Fitting a nanobody to a DUF732 domain

How can a few protein loops grip a mostly helical surface where greasy valines and leucines lie beside charged and polar side chains? Covering hydrocarbon is generally favorable, but burying a polar group without a partner has a cost. This site belongs to a DUF732 domain-containing protein from Mycolicibacterium mengxianglii. All structures here are computer models, and every effect on binding is a prediction drawn from them, not a measurement.

Target: MAALLIGGCGGDEQAAADETFISDLSSDDYWRNTDRANAIDAGHAFCDAVIDLNSQGKTGVDAVSRMLGRYGLKSGPVLLKAAKTNYCPDVDLG

Starting nanobody: QVQLVESGGGVVQAGGSLRLSCAASGSSFSVVIMAWYRQAPGNVRRLVAAISMYDGSTNYEDSVRGRFTISRDNAENTVSLQMNSLKPEDTAIYYCNVDYFNLSDLRVYQSWGQGTQVTVSS

Co-folded model of the target and the binder:
């Protein structure tokens, strides 16, 4: 098993997820005008917050509320859906 | 679907106080904004006060500013309206309103309460 396949599992899967995530955001004007790295960071920050809540036995409701407050009711849901689909599909939002 | 339960209405003399309460209930939702509207006889329903459930920022109709205070309890998905220095012109049906995010379909919806009567007598 070559290192390329192991790196492919980690690095190639991350890059593919980031590419799909950015594509999912492209329908929204705010995210289309956001720096790629910053958008990816926002997606991971959301997922990390939900994962942390879930680890405490809580749903992700508080993380959803904060994210909607930060990005608004138009752009927030776009980020949420893209992040859940590509980075944290198994989390419990509530 | 989110249901709203209002309470606290009634009859009070001018200069008195009332506290309205509204709780949102349902499954798989996140409350975004809660608000109170009022409708006096022969008039359209108008915003009284609103509060963001994510940062606590508030907005008030000019005629109630300084007399009414909207507050939130995020743990209970509840909003309250403390109404002080009540005037006869505050007489109306008061309606609770919520903008909420449905966690199942990831869309924003509104829901309205049934209304509670506030009557301020001279």
């Amino acid at each position: 098993m070559a290192a390329l396949l192991i790196g492919g599992c980690g690095g190639d899967e991350q890059a593919a997820a980031d590419e799909t995530f950015i594509s999912d955001l492209s329908s929204d004007d705010y995210w289309r005008n956001t720096d790629r790295a910053n958008a990816i960071d926002a997606g991971h920050a959301f997922c990390d917050a939900v994962i942390d809540l879930n680890s405490q036995g809580k749903t992700g409701v508080d993380a959803v509320s904060r994210m909607l407050g930060r990005y608004g009711l138009k752009s927030g849901p776009v980020l949420l859906k893209a992040a859940k689909t590509n980075y944290c599909p198994d989390v419990d939002l509530g | 679907q989110v249901q709203l339960v209002e309470s606290g209405g009634g009859v009070v003399q001018a200069g008195g106080s009332l506290r309205l309460s509204c709780a949102a209930s349902g499954s798989s939702f996140s409350v975004v904004i809660m608000a109170w509207y009022r409708q006096a006889p022969g008039n359209v329903r108008r915003l009284v006060a609103a509060i963001s459930m994510y940062d606590g920022s508030t907005n008030y109709e000019d005629s109630v500013r300084g007399r009414f205070t909207i507050s939130r309890d995020n743990a209970e998905n509840t909003v309250s309206l403390q109404m002080n220095s009540l005037k006869p012109e505050d007489t109306a049906i008061y309606y609770c309103n919520v903008d909420y995010f449905n966690l199942s379909d990831l869309r924003v919806y509104q829901s309205w309460g049934q209304g509670t009567q506030v009557t301020v007598s001279s």

Numbering runs sequentially along each chain, without an antibody scheme. Mutations are always in the binder, whose recognition loops are CDR1, CDR2 and CDR3. Each round starts from the best design so far and is compared with it.

Problem 1. What do S30G in CDR1 and F101Y in CDR3 do together?

Solution. The pair scores far below the starting design and is dropped. Binder S30 originally hydrogen-bonds to target S65, while binder F101 lies against target V64, L68, P77 and L80. The variant has no reliable placement, and this round cannot separate the lost serine hydroxyl from the added tyrosine one.

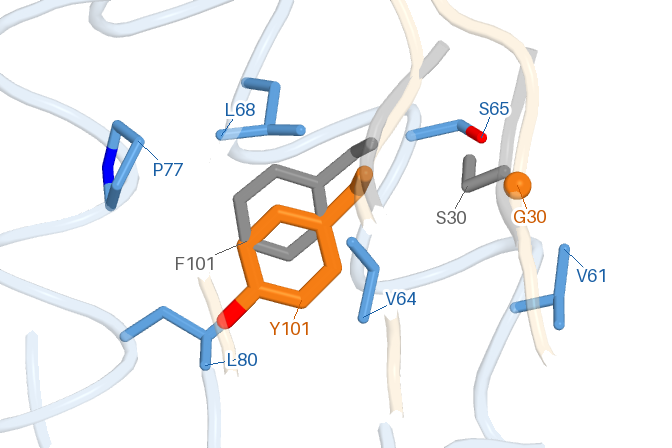
S30G and F101Y near target V64, S65, L68 and L80, with old side chains gray, new ones orange and target residues blue. In every panel, a dashed line is a polar contact in that particular model; the discussion ignores those that don't recur across predictions.

Problem 2. How do F101I and V108A, both in CDR3, fare?

Solution. They score about level with the start, which stays. Binder I101 only grazes target L68 and P77, and A108 loses valine's contact with target L73. Smaller nonpolar residues seem tolerated, though the thinner contacts do not explain why.

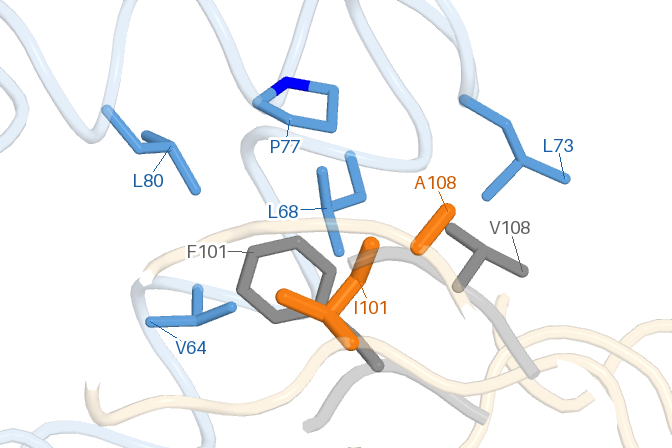
F101I and V108A with target V64, L68, L73, P77 and L80.

Problem 3. What follows from S52F in CDR2?

Solution. It is expected to help and is carried forward. Neither serine nor phenylalanine touches the target steadily here, but nearby binder Y54 gains contact with target S65. The benefit may be indirect, with the ring settling the loop.

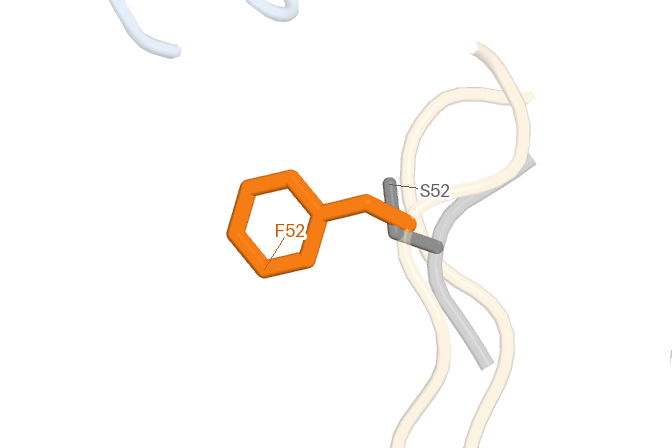
S52F, with no target residue close enough to draw.

Problem 4. How does L106Y in CDR3 compare?

Solution. It scores below the best design so far and is set aside. Tyrosine meets target L80 and K81, as leucine does. Elsewhere, binder S30 gains target V64 while binder D99 loses target L73, suggesting that the larger ring shifts the fit unfavorably.

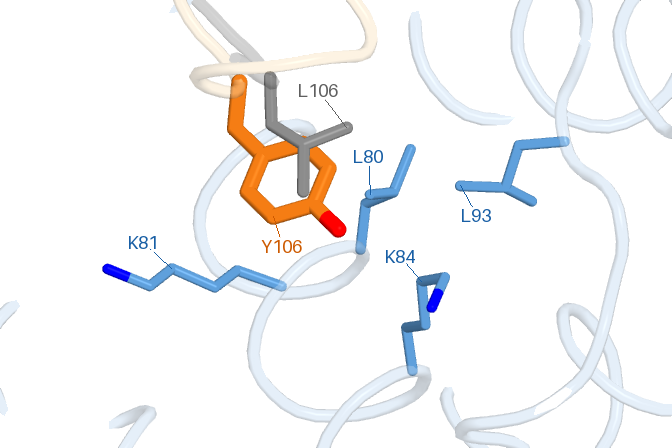
L106Y with target L80, K81, K84 and L93.

Problem 5. What is the effect of S30F in CDR1?

Solution. The predicted result is about unchanged, so serine stays. The ring trades the hydrogen bond to target S65 for packing against V61 and S65, while binder L103 loses target V64. Gains and losses may cancel.

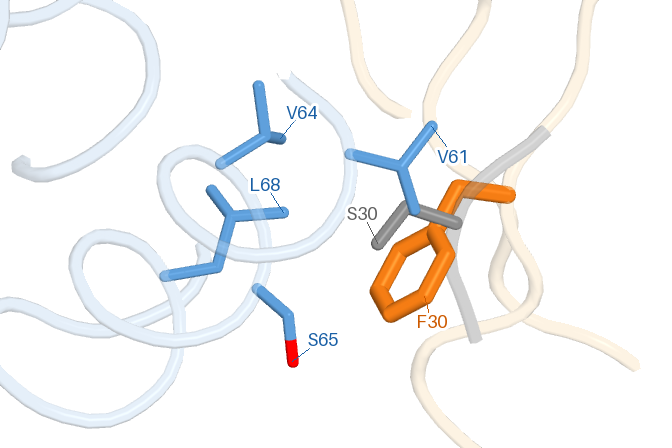
S30F with target V61, V64, S65 and L68.

Problem 6. What does F101Y do alone?

Solution. It is expected to hurt greatly and is dropped. Phenylalanine's seat among target V64, L68, P77 and L80 gives way to an uncertain placement. The added hydroxyl probably finds no partner or room in this hydrocarbon patch. This mutation could account for round 1, leaving S30G unjudged.

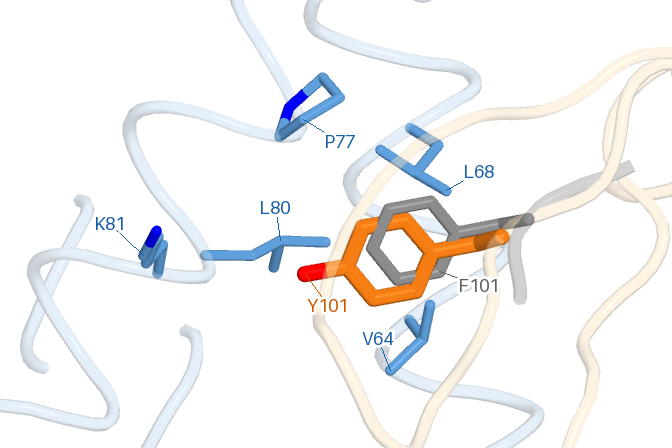
F101Y with target V64, L68, P77, L80 and K81.

Problem 7. Where does V108L in CDR3 leave the design?

Solution. It scores about the same and is not kept. Leucine covers target L73 as valine does, while binder D99 loses its contact there. The extra carbon reaches no new partner.

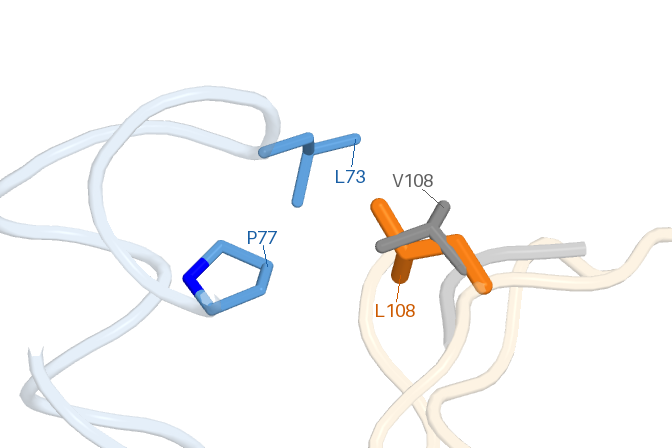
V108L with target L73 and P77.

Problem 8. What comes of pairing L103S and L106R in CDR3?

Solution. This variant scores far below the best design so far and is discarded. Binder L103 normally meets target V64, L93 and G94, and binder L106 meets target L80 and K81; now no dependable arrangement emerges. Serine removes greasy surface and arginine brings positive charge near a lysine, so either could be responsible.

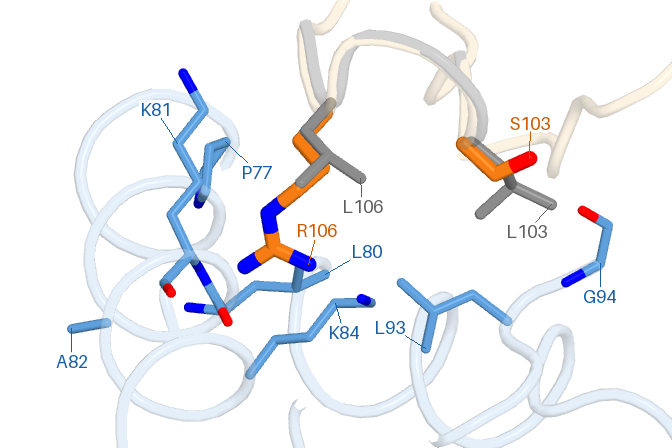
L103S and L106R laid onto the earlier design's pose, near target L80, K81, K84, L93 and G94.

Problem 9. How does S30R fare in CDR1?

Solution. A large loss is predicted, and serine stays. Its hydrogen bond to target S65 gives way to an unsettled complex. Since bulky phenylalanine is tolerated here, the likelier trouble is burying a charge near target V61 and V64.

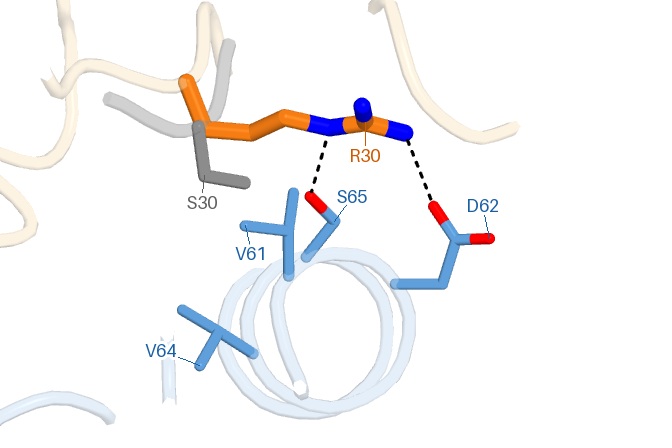
S30R with target V61, D62, V64 and S65.

Problem 10. What does Y54K in CDR2 do?

Solution. It is expected to hurt and is not kept. Tyrosine rests against target S65, R66 and G69, whereas the lysine variant cannot be placed with confidence. Losing the flat ring and putting positive charge near target R66 are both plausible causes.

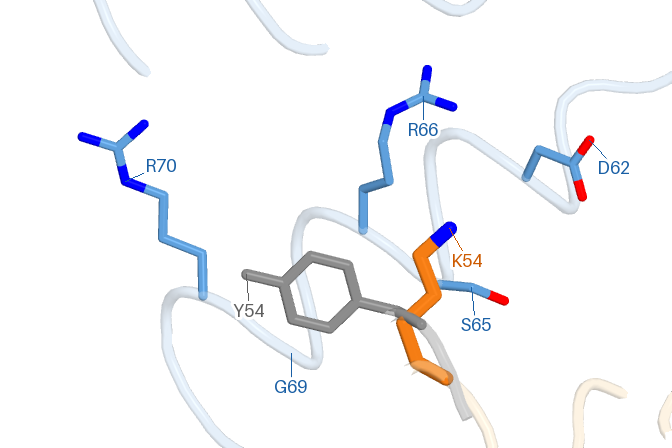
Y54K with target D62, S65, R66, G69 and R70.

Problem 11. How do Y54H in CDR2 and F101W in CDR3 fare together?

Solution. They score far below the best design so far and are dropped. Both original rings lie against the target, and their replacements yield no trustworthy pose. Histidine may cover too little around target R66, or tryptophan may crowd target L68 and L80; neither is isolated.

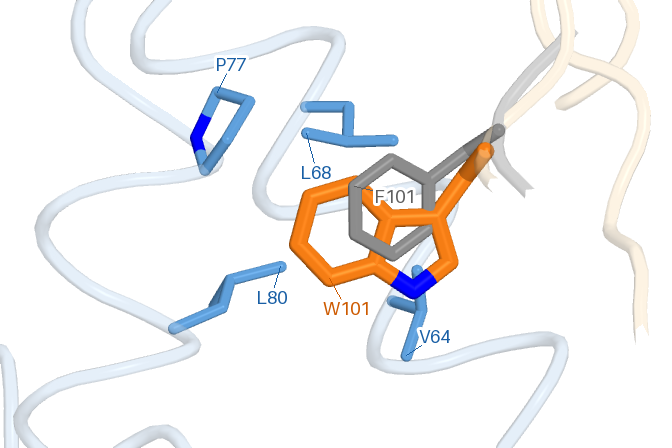
F101W with target V64, L68, P77 and L80.

Problem 12. What is the effect of S30M in CDR1?

Solution. It scores roughly even, so serine remains. Methionine exchanges the hydrogen bond to target S65 for packing across V61, V64, S65 and L68. The wider contact perhaps only offsets the lost bond and the cost of immobilizing a flexible chain.

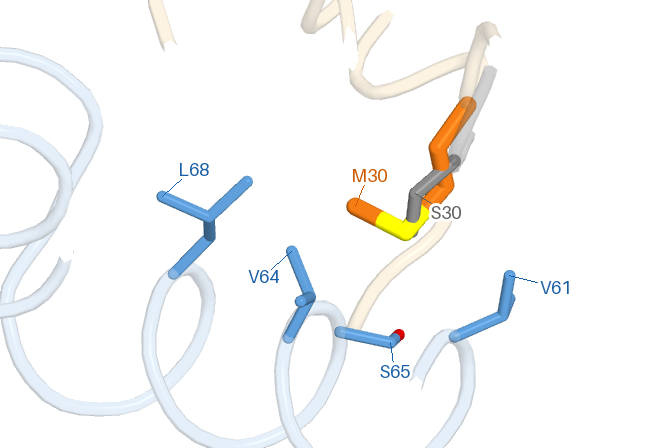
S30M with target V61, V64, S65 and L68.

Problem 13. What follows from Y54D in CDR2 with L103S in CDR3?

Solution. The combination is expected to hurt badly and is discarded. Tyrosine's contacts around target R66 and leucine's around target L93 give way to an uncertain pose. Aspartate could in principle pair with arginine, but both mutations remove packing surface, and their effects cannot be separated.

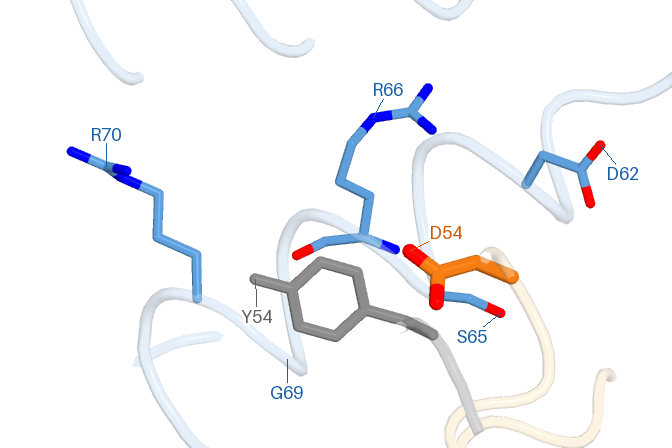
Y54D with target D62, S65, R66, G69 and R70.

Problem 14. How does F101H in CDR3 compare?

Solution. It scores far below the best design so far, and phenylalanine stays. The ring's fit against target V64, L68, P77 and L80 is replaced by no convincing pose. As with tyrosine, polar atoms seem unwelcome here, even on an aromatic ring.

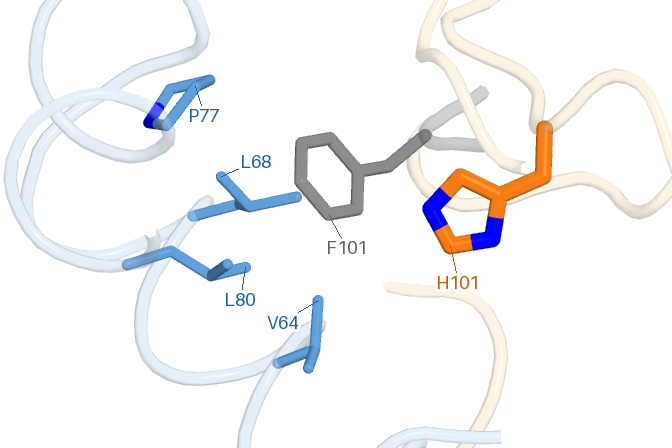
F101H with target V64, L68, P77 and L80.

Problem 15. What does L103F in CDR3 do?

Solution. It scores far above the best design so far and takes its place. Phenylalanine keeps leucine's contacts with target V64, L93 and G94 and adds V61. Binder S30 loses its hydrogen bond to target S65, and binder F101 loses target P77, but fuller coverage of this nonpolar patch apparently outweighs both.

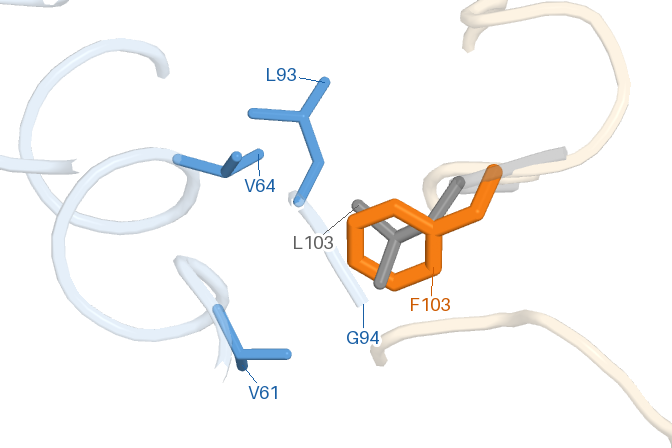
L103F with target V61, V64, L93 and G94.

Problem 16. What comes of S30L in CDR1 with V108I in CDR3?

Solution. The pair is expected to help, and both are carried forward. Binder S30 now only brushes target V61 and S65, whereas leucine sits against V64 and S65. Isoleucine retains target L73 and adds P77. Both extend nonpolar contact, but neither can be credited alone.

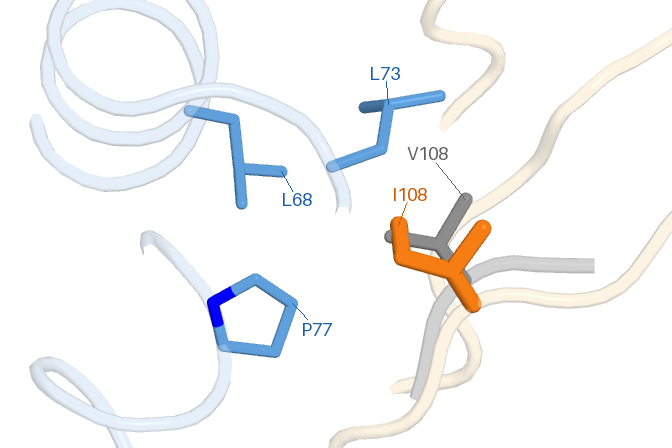
V108I with target L68, L73 and P77.

Problem 17. How does F101P in CDR3 fare?

Solution. It scores far below the best design so far and is dropped. Phenylalanine's contacts with target V64, L68 and L80 vanish, and proline makes no lasting replacement. Binder L30 gains target V61 and binder Y54 hydrogen-bonds to target R66, without making up the loss. Proline is nonpolar, but probably too short or too restrictive for this loop.

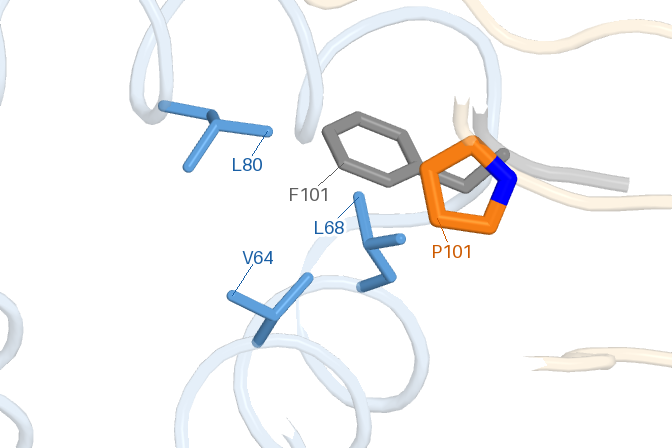
F101P with target V64, L68 and L80.

The overall best design comes from round 16 and carries S30L, S52F, L103F and V108I. It scores far above the start, with a confidently modelled interface.

Final nanobody: QVQLVESGGGVVQAGGSLRLSCAASGSSFLVVIMAWYRQAPGNVRRLVAAIFMYDGSTNYEDSVRGRFTISRDNAENTVSLQMNSLKPEDTAIYYCNVDYFNFSDLRIYQSWGQGTQVTVSS

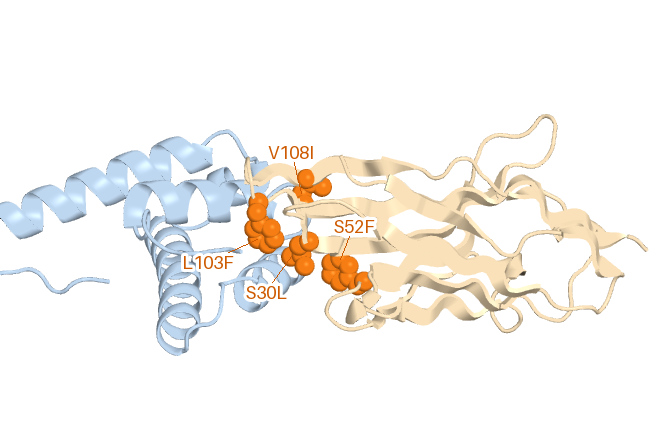
The final complex, with the target pale blue, the binder pale orange and side chains that differ from the start as orange spheres.

The predictions favor a nonpolar CDR3 on this target: F101 against target V64, L68 and L80, F103 against target V61, V64, L93 and G94, and leucine over tyrosine at binder 106, beside target L80 and K81. Binder I108 covers target L73 and P77, with binder V32, I33 and D99 also meeting L73. In CDR2, they favor Y54 along target S65 and R66, supported by F52, which touches target G69 in the final model. Binder position 30 accepts uncharged bulk, although leucine's benefit appears only together with I108.

The predictions argue against tyrosine, histidine or proline at binder 101, arginine at 30 and lysine at 54. Serine at 103, arginine at 106, tryptophan at 101 and histidine or aspartate at 54 are suspect, but appear only in pairs. Overall, the models favor well-fitted hydrocarbon on the target's greasy patches, with charges and polar atoms kept out of them.